Target, a bacterial thioredoxin family protein: MTRIQILGTGCPKCQTLFENARTAANQSGVECELEKVTDLSEIMKYGVMMTPALVINGQVVSSGKIPDPQEIGNMLVEHESRTEGEP

Starting nanobody, numbered sequentially along its chain: QVQLVESGGGLVQAGGSLRLSCAASESISSFKRMGWFRQAPGPEREFVATIIIGSGNTYYRNSVKGRFTISRDNAKNTVYLQMNNMKPEDTAVYYCAAADRLFGYRVEAIDYWGQGTQVTVSS

The two are predicted to dock like this:
Amino acid sequence: MTRIQILGTGCPKCQTLFENARTAANQSGVECELEKVTDLSEIMKYGVMMTPALVINGQVVSSGKIPDPQEIGNMLVEHESRTEGEP
Amino acid sequence: QVQLVESGGGLVQAGGSLRLSCAASESISSFKRMGWFRQAPGPEREFVATIIIGSGNTYYRNSVKGRFTISRDNAKNTVYLQMNNMKPEDTAVYYCAAADRLFGYRVEAIDYWGQGTQVTVSS
């Protein structure tokens, strides 16, 4: 199960990124848990410079941008294609 | 029994193009997705490209995005991989893959494999 986290304090761009991530998961067929992280203290632990930020399985893959569903879908598929436990 | 048969591999110079074909023994509409993996000398097959059969959506490994295009022809039960602007690092055995489900893009999630076709890119 792939974990997707949207880091942001609830702005319209954060909502757009969340919608794009949901669309990407549906279109790619990657099983995902989708979560918003809105607490600033928690967001800062990720070390991102800008919000909204996109996190896949604990890895920040985008910050300060709103990738479209196709871009996110490619990220999801590439992350999913790795064998679990590989470097 | 599902059989996938690759063709179109060979030797190409850097910057050149090849087109791989994968013919399925059954209608490809019976699968949820089809795609291509490759294995260079090294520990693992790596994902290259996939197409979701129902929707036609395509997804690519970042290193081939913009150079490779996956497509399909339902009437011929065939999936294609057009490889342009090829580089020596694209040298590998390319495998056609098909899956009955959308989950899991790892090699363990693939239900059917072809026998592979060698692609060699000379500098």
């Amino acid at each position: 199960m792939t974990r997707i986290q949207i880091l942001g304090t609830g702005c319209p761009k954060c909502q757009t990124l969340f919608e794009n991530a949901r669309t990407a998961a549906n279109q790619s067929g990657v099983e995902c848990e989708l979560e918003k992280v809105t607490d600033l203290s928690e967001i800062m632990k990720y070390g991102v410079m800008m919000t909204p930020a996109l996190v896949i399985n604990g890895q920040v893959v985008s910050s300060g941008k709103i990738p479209d569903p196709q871009e996110i879908g490619n990220m999801l598929v590439e992350h999913e294609s790795r064998t679990e436990g590989e470097p | 029994q599902v059989q996938l048969v690759e063709s179109g591999g060979g030797l190409v110079q850097a910057g050149g193009s090849l087109r791989l074909s994968c013919a399925a023994s059954e209608s490809i509409s019976s699968f949820k997705r089809m795609g291509w993996f490759r294995q260079a000398p090294g520990p693992e097959r790596e994902f290259v490209a996939t197409i979701i059969i129902g929707s036609g959506n395509t997804y690519y490994r970042n290193s081939v995005k913009g150079r490779f295009t996956i497509s399909r022809d339902n009437a011929k039960n065939t999936v294609y991989l057009q490889m342009n602007n090829m580089k020596p690092e694209d040298t590998a055995v390319y495998y056609c893959a098909a899956a009955d489900r959308l989950f899991g893009y790892r090699v363990e999630a693939i239900d059917y494999w072809g026998q592979g076709t060698q692609v060699t890119v000379s500098s």

Every structure and binding effect described here was computed, not measured.

## Candidate 1

F103N was predicted to bind more tightly and became the working design. In the binder's CDR3, Phe103 had rested against target Glu31, whereas asparagine only grazed Gly29 and Glu31. A small polar amide may have suited this acidic loop better than a hydrophobic ring. Elsewhere, binder Ile52 gained contact with target Ser28, and binder Arg106 left target Arg82.

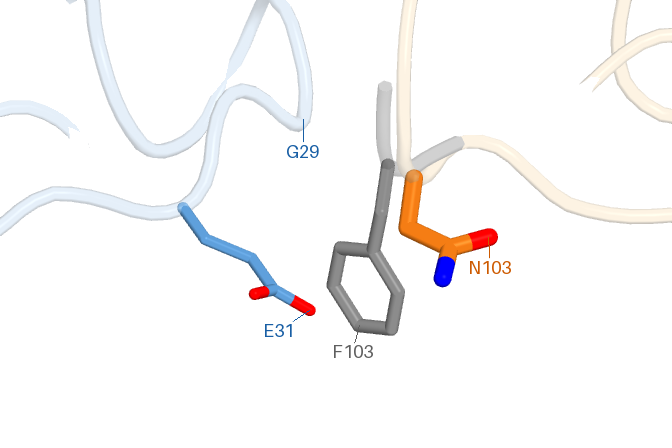
F103N beside Gly29 and Glu31, with the old side chain gray, the new one orange and target residues blue. The close-ups each come from a single predicted structure, whose polar contacts are dashed; the text goes by what most predictions agree on, which may be fewer bonds.

## Candidate 2

Y59S+Y105R ranked far lower, with no reliable binding mode. Both tyrosines, in CDR2 and CDR3, had lain against target Ser28 and Val77, among other residues. Losing their broad aromatic surfaces probably hurt, though neither substitution was isolated.

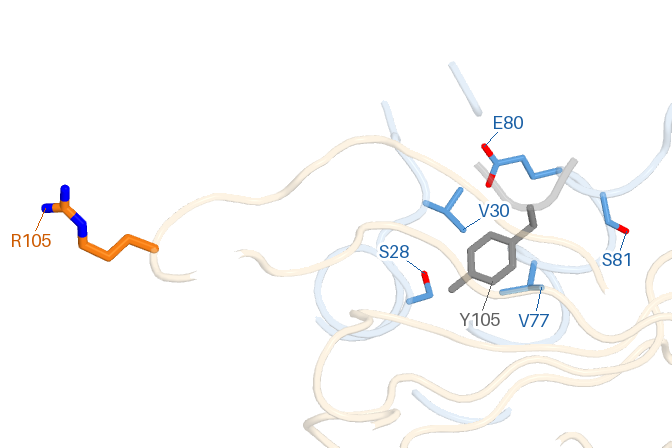
Y105R laid onto the earlier pose, with target Ser28, Val77 and Glu80.

## Candidate 3

N57I+G104L underperformed in silico. In CDR2, isoleucine made fuller contact with target Gln27, while Leu104 in CDR3 only brushed target Glu80, as glycine had. Binder Asn62 also gained a hydrogen bond to target Glu78. These contacts did not explain the decline.

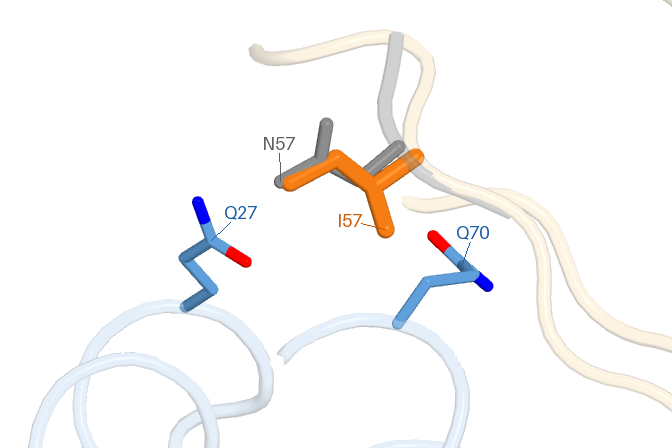
N57I with target Gln27 and Gln70.

## Candidate 4

I52V+Y59F+Y105W+R106Q was computed to be strongly unfavorable. The nanobody could no longer be placed with confidence. Though mostly conservative, the substitutions altered three side chains around target Ser28 and removed a charge beside target Ser81, perhaps too much reshaping at once.

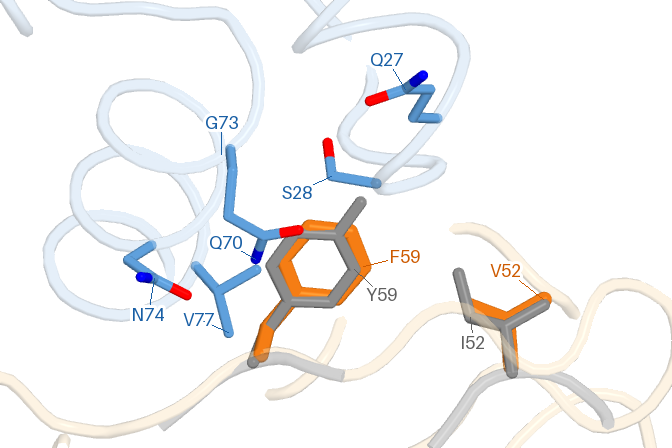
Y59F and I52V with target residues including Ser28, Asn74 and Val77.

## Candidate 5

T58S+N103V+G104Q+Y105E was far inferior by the score, and no dependable complex emerged. Glutamate at binder position 105 replaced a ring lying against target Val77 and Glu80. Lost packing and charge repulsion were plausible causes, but the other substitutions could have contributed.

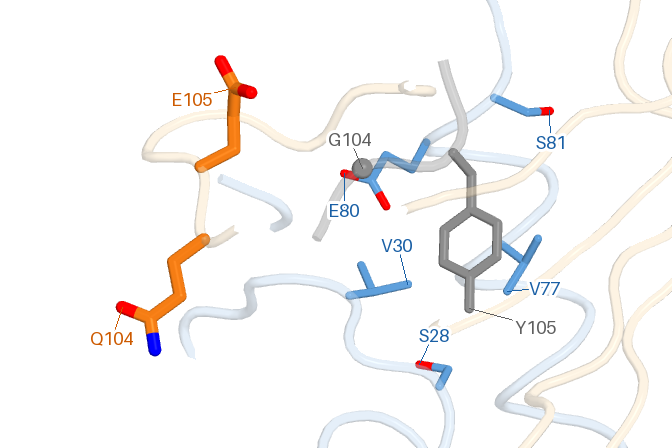
Y105E and G104Q laid onto the earlier pose, with target Ser28, Val77 and Glu80.

## Candidate 6

G104R ranked about level with the working design and was not kept. Glycine had skimmed target Glu80, yet arginine found no lasting partner, and binder Tyr105 lost contact with target Ser81. A nearby opposite charge did not guarantee a salt bridge.

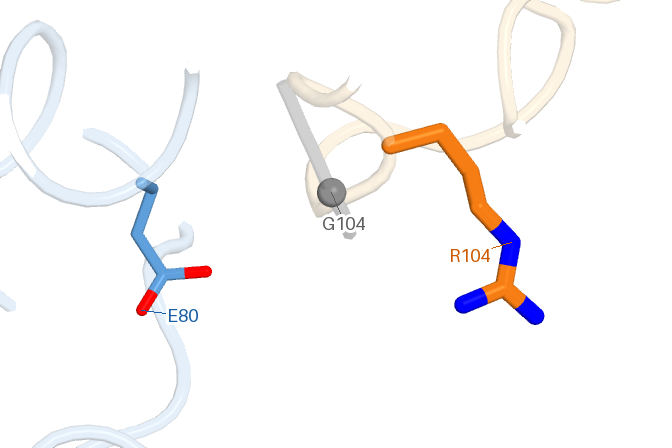
G104R with target Glu80.

## Candidate 7

I53L+A99N+D100K+Y105F outperformed the working design in silico and replaced it. Binder positions 53, 99 and 100 made no stable target contact before or after. Without the hydroxyl, Phe105 lost tyrosine's hydrogen bond to the target's Ser28 backbone, and it kept only glancing contact with Glu80 and Ser81. Meanwhile, Arg33 in CDR1 formed a salt bridge with target Glu80. This rearrangement may have helped, but no single substitution could be credited.

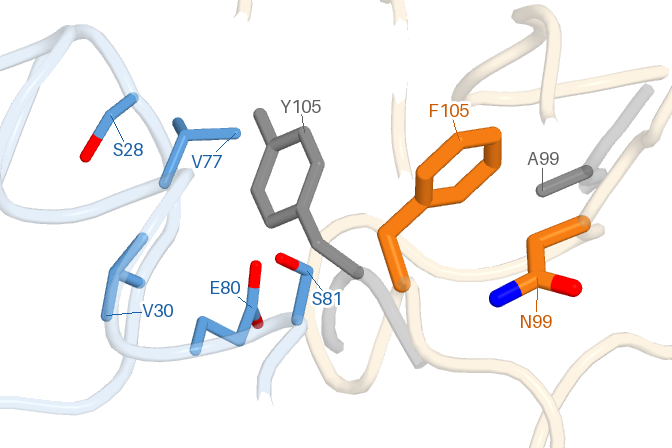
Y105F and A99N with target residues including Ser28, Glu80 and Ser81.

## Candidate 8

E108G ranked higher and was carried forward. The CDR3 glutamate had lacked a steady target partner, and glycine only just reached target Glu84. Removing a negative charge near this acidic stretch may have eased repulsion, or glycine may have let the loop settle differently.

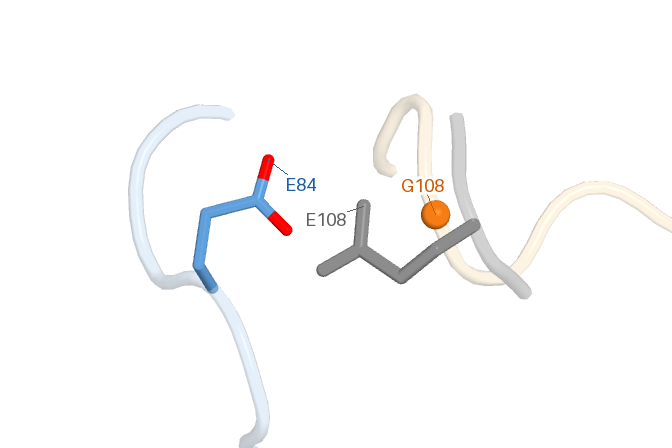
E108G with target Glu84.

## Candidate 9

R33K+N57Q was predicted to bind more tightly and joined the working design. Binder Lys33 traded arginine's salt bridge with target Glu80 for a hydrogen bond to the Ser28 backbone. Glutamine, one methylene longer than asparagine, turned a marginal contact with target Gln27 into a hydrogen bond. The binder's Phe105 backbone also bonded to Glu80, and its Tyr59 reached target Gln70. Either substitution could have driven the gain.

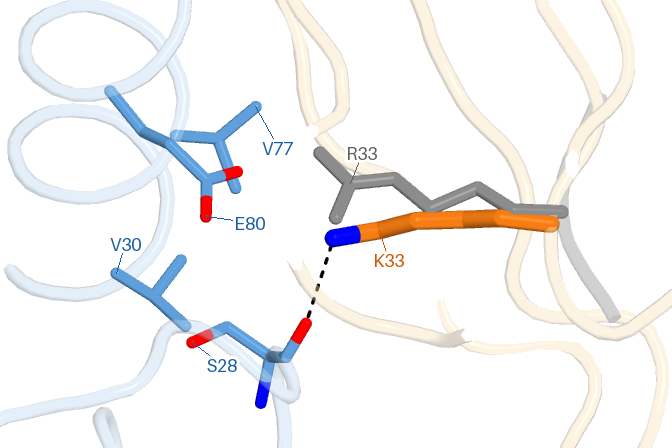
R33K with target Ser28, Val30, Val77 and Glu80.

## Candidate 10

K33R+N103F+F105Y+G108E, which restored four starting residues, ranked far lower. Binder Tyr105 regained its hydrogen bond to target Ser28, but Arg33 had no stable target contact, and the backbone bonds from positions 104 and 105 to target Glu80 disappeared. Phenylalanine also lacked the hydrogen bond that Asn103 by then made to target Glu31. Added aromatic packing apparently could not replace this polar network.

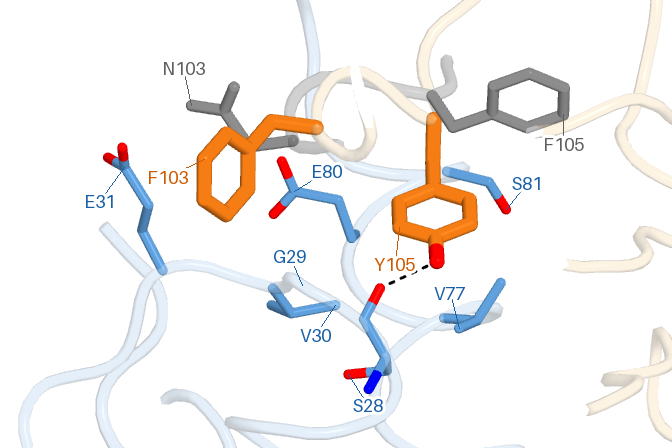
F105Y and N103F with target residues including Ser28, Glu31 and Glu80.

## Candidate 11

T58K+Y59F+L102N+F105N underperformed by a wide margin in silico, leaving the binding mode uncertain. Phe59 lacked the hydroxyl that had bonded to the target's Ser28 backbone, and a polar amide replaced the CDR3 leucine against target Gly29. Either loss might have mattered, as might the other two changes.

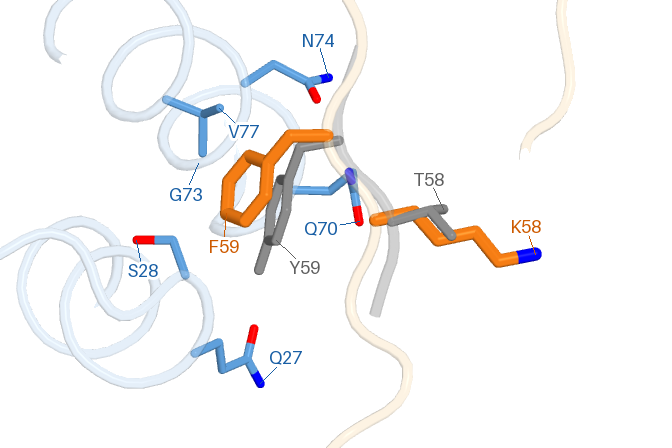
Y59F and T58K laid onto the earlier pose, with target Ser28, Gln70 and Val77.

## Candidate 12

K33A+I52K+Q57T+F105L was predicted to bind far more weakly, and no convincing pose was found. Alanine could not supply lysine's hydrogen bond to target Ser28, and binder Lys52 put a charge where isoleucine had touched that same serine. Threonine may also have been too short to reach target Gln27.

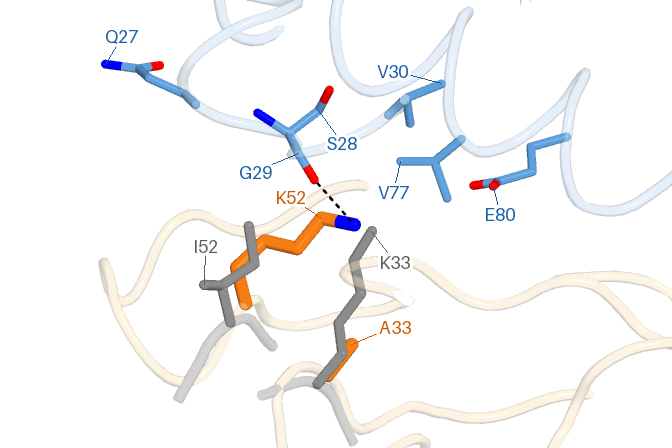
I52K and K33A with target residues including Gln27, Ser28 and Glu80.

## Candidate 13

K33R+N103G was computed to be unfavorable. Arginine recovered the salt bridge to target Glu80 at the expense of the Ser28 hydrogen bond, while glycine gave up asparagine's bond and packing with target Glu31. The salt bridge seemingly did not repay the combined losses.

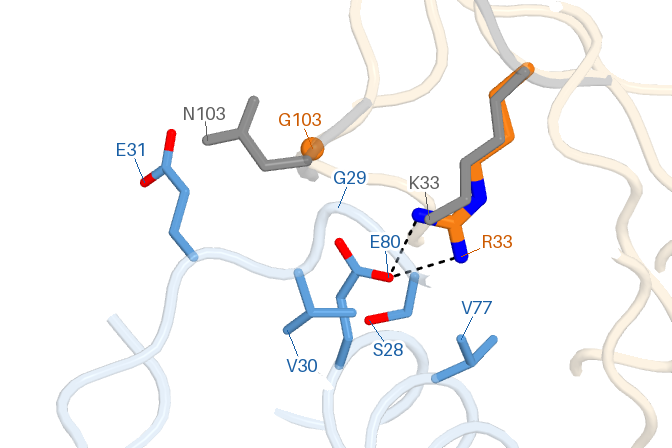
K33R and N103G with target residues including Ser28, Glu31 and Glu80.

## Candidate 14

Q57M+Y59G ranked far lower, without a trustworthy pose. Glycine removed the CDR2 side chain that had spanned two target helices, from Ser28 to Gln70, Gly73, Asn74 and Val77. That was probably the larger loss, although methionine also removed the amide bonded to target Gln27.

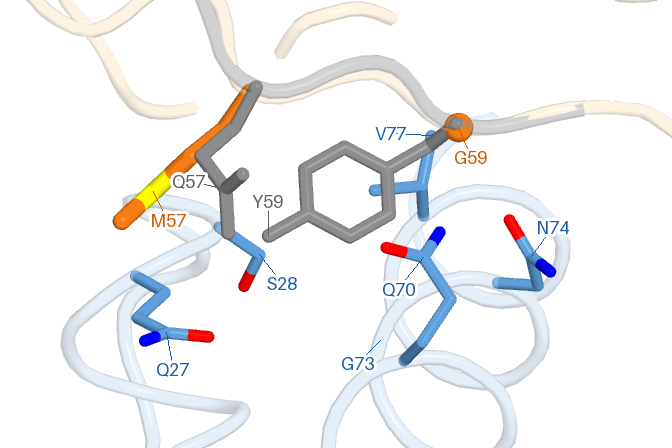
Y59G and Q57M laid onto the earlier pose, with target Gln27, Ser28, Asn74 and Val77.

## Candidate 15

Q57L+T58N was comparable by the score, so the working design stayed. Leucine leaned against target Gln27 in place of the hydrogen bond, and binder Asn58 kept the backbone bond to target Gln70. A main-chain bond can survive a side-chain swap, which may explain the tolerance at position 58.

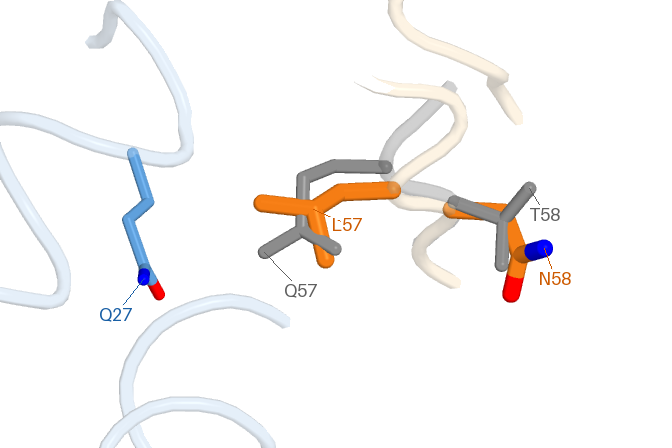
T58N and Q57L with target Gln27.

## Candidate 16

F105Y alone was computed to be strongly unfavorable. Tyrosine again bonded to the target's Ser28 backbone and lay against Val30, Val77, Glu80 and Ser81. However, binder Lys33 lost its own bond to Ser28, positions 104 and 105 lost their backbone bonds to Glu80, and Tyr59 left target Gln70. The added hydroxyl appeared to compete with lysine and shift CDR3, so one residue gained contacts at its neighbors' expense.

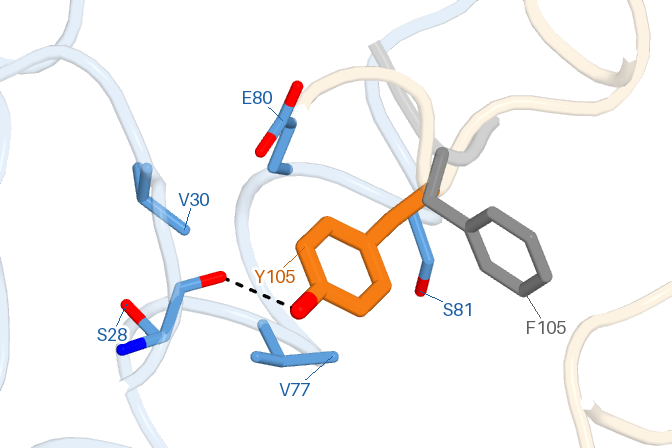
F105Y with target Ser28, Val30, Val77, Glu80 and Ser81.

## What the predictions favored

Candidate 9 was the best overall, ranking far higher than the start, with a confidently predicted interface. It carried R33K+I53L+N57Q+A99N+D100K+F103N+Y105F+E108G.

Final sequence: QVQLVESGGGLVQAGGSLRLSCAASESISSFKKMGWFRQAPGPEREFVATIILGSGQTYYRNSVKGRFTISRDNAKNTVYLQMNNMKPEDTAVYYCAANKRLNGFRVGAIDYWGQGTQVTVSS

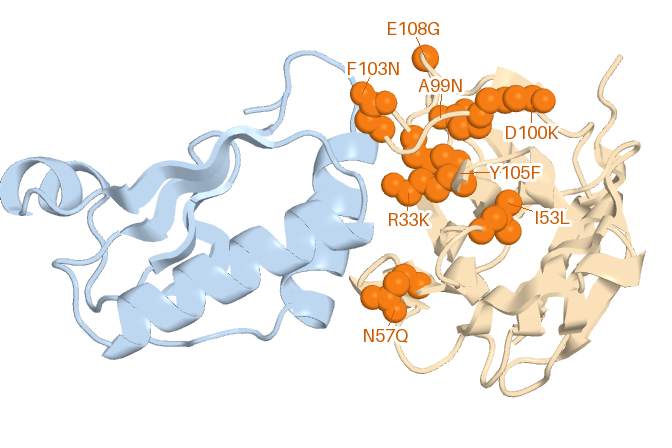
The final complex, with the target pale blue, the binder pale orange and side chains changed from the start as orange spheres.

The predictions favored an aromatic anchor surrounded by hydrogen bonds. Binder Tyr59 bridged the target helices, supported by Ile52 against target Ser28, framework Phe47 against target Val77 and Ser81, and Leu102 against target Gly29. The binder backbone at 58, 60 and 62 bonded to target Gln70, Asn74 and Glu78, and framework Arg61 formed a salt bridge with that glutamate.

Around this core, the preferred binder had lysine at 33 for the target's Ser28 backbone, asparagine at 103 for Glu31, and glycine and phenylalanine at 104 and 105, whose backbones engaged Glu80. Position 57 took glutamine or, alongside T58N, leucine.

In this setting, the predictions argued against tyrosine at binder position 105, phenylalanine at 103 and glutamate at 108. They also favored keeping Tyr59: every candidate replacing it ranked far lower, although each carried other substitutions too.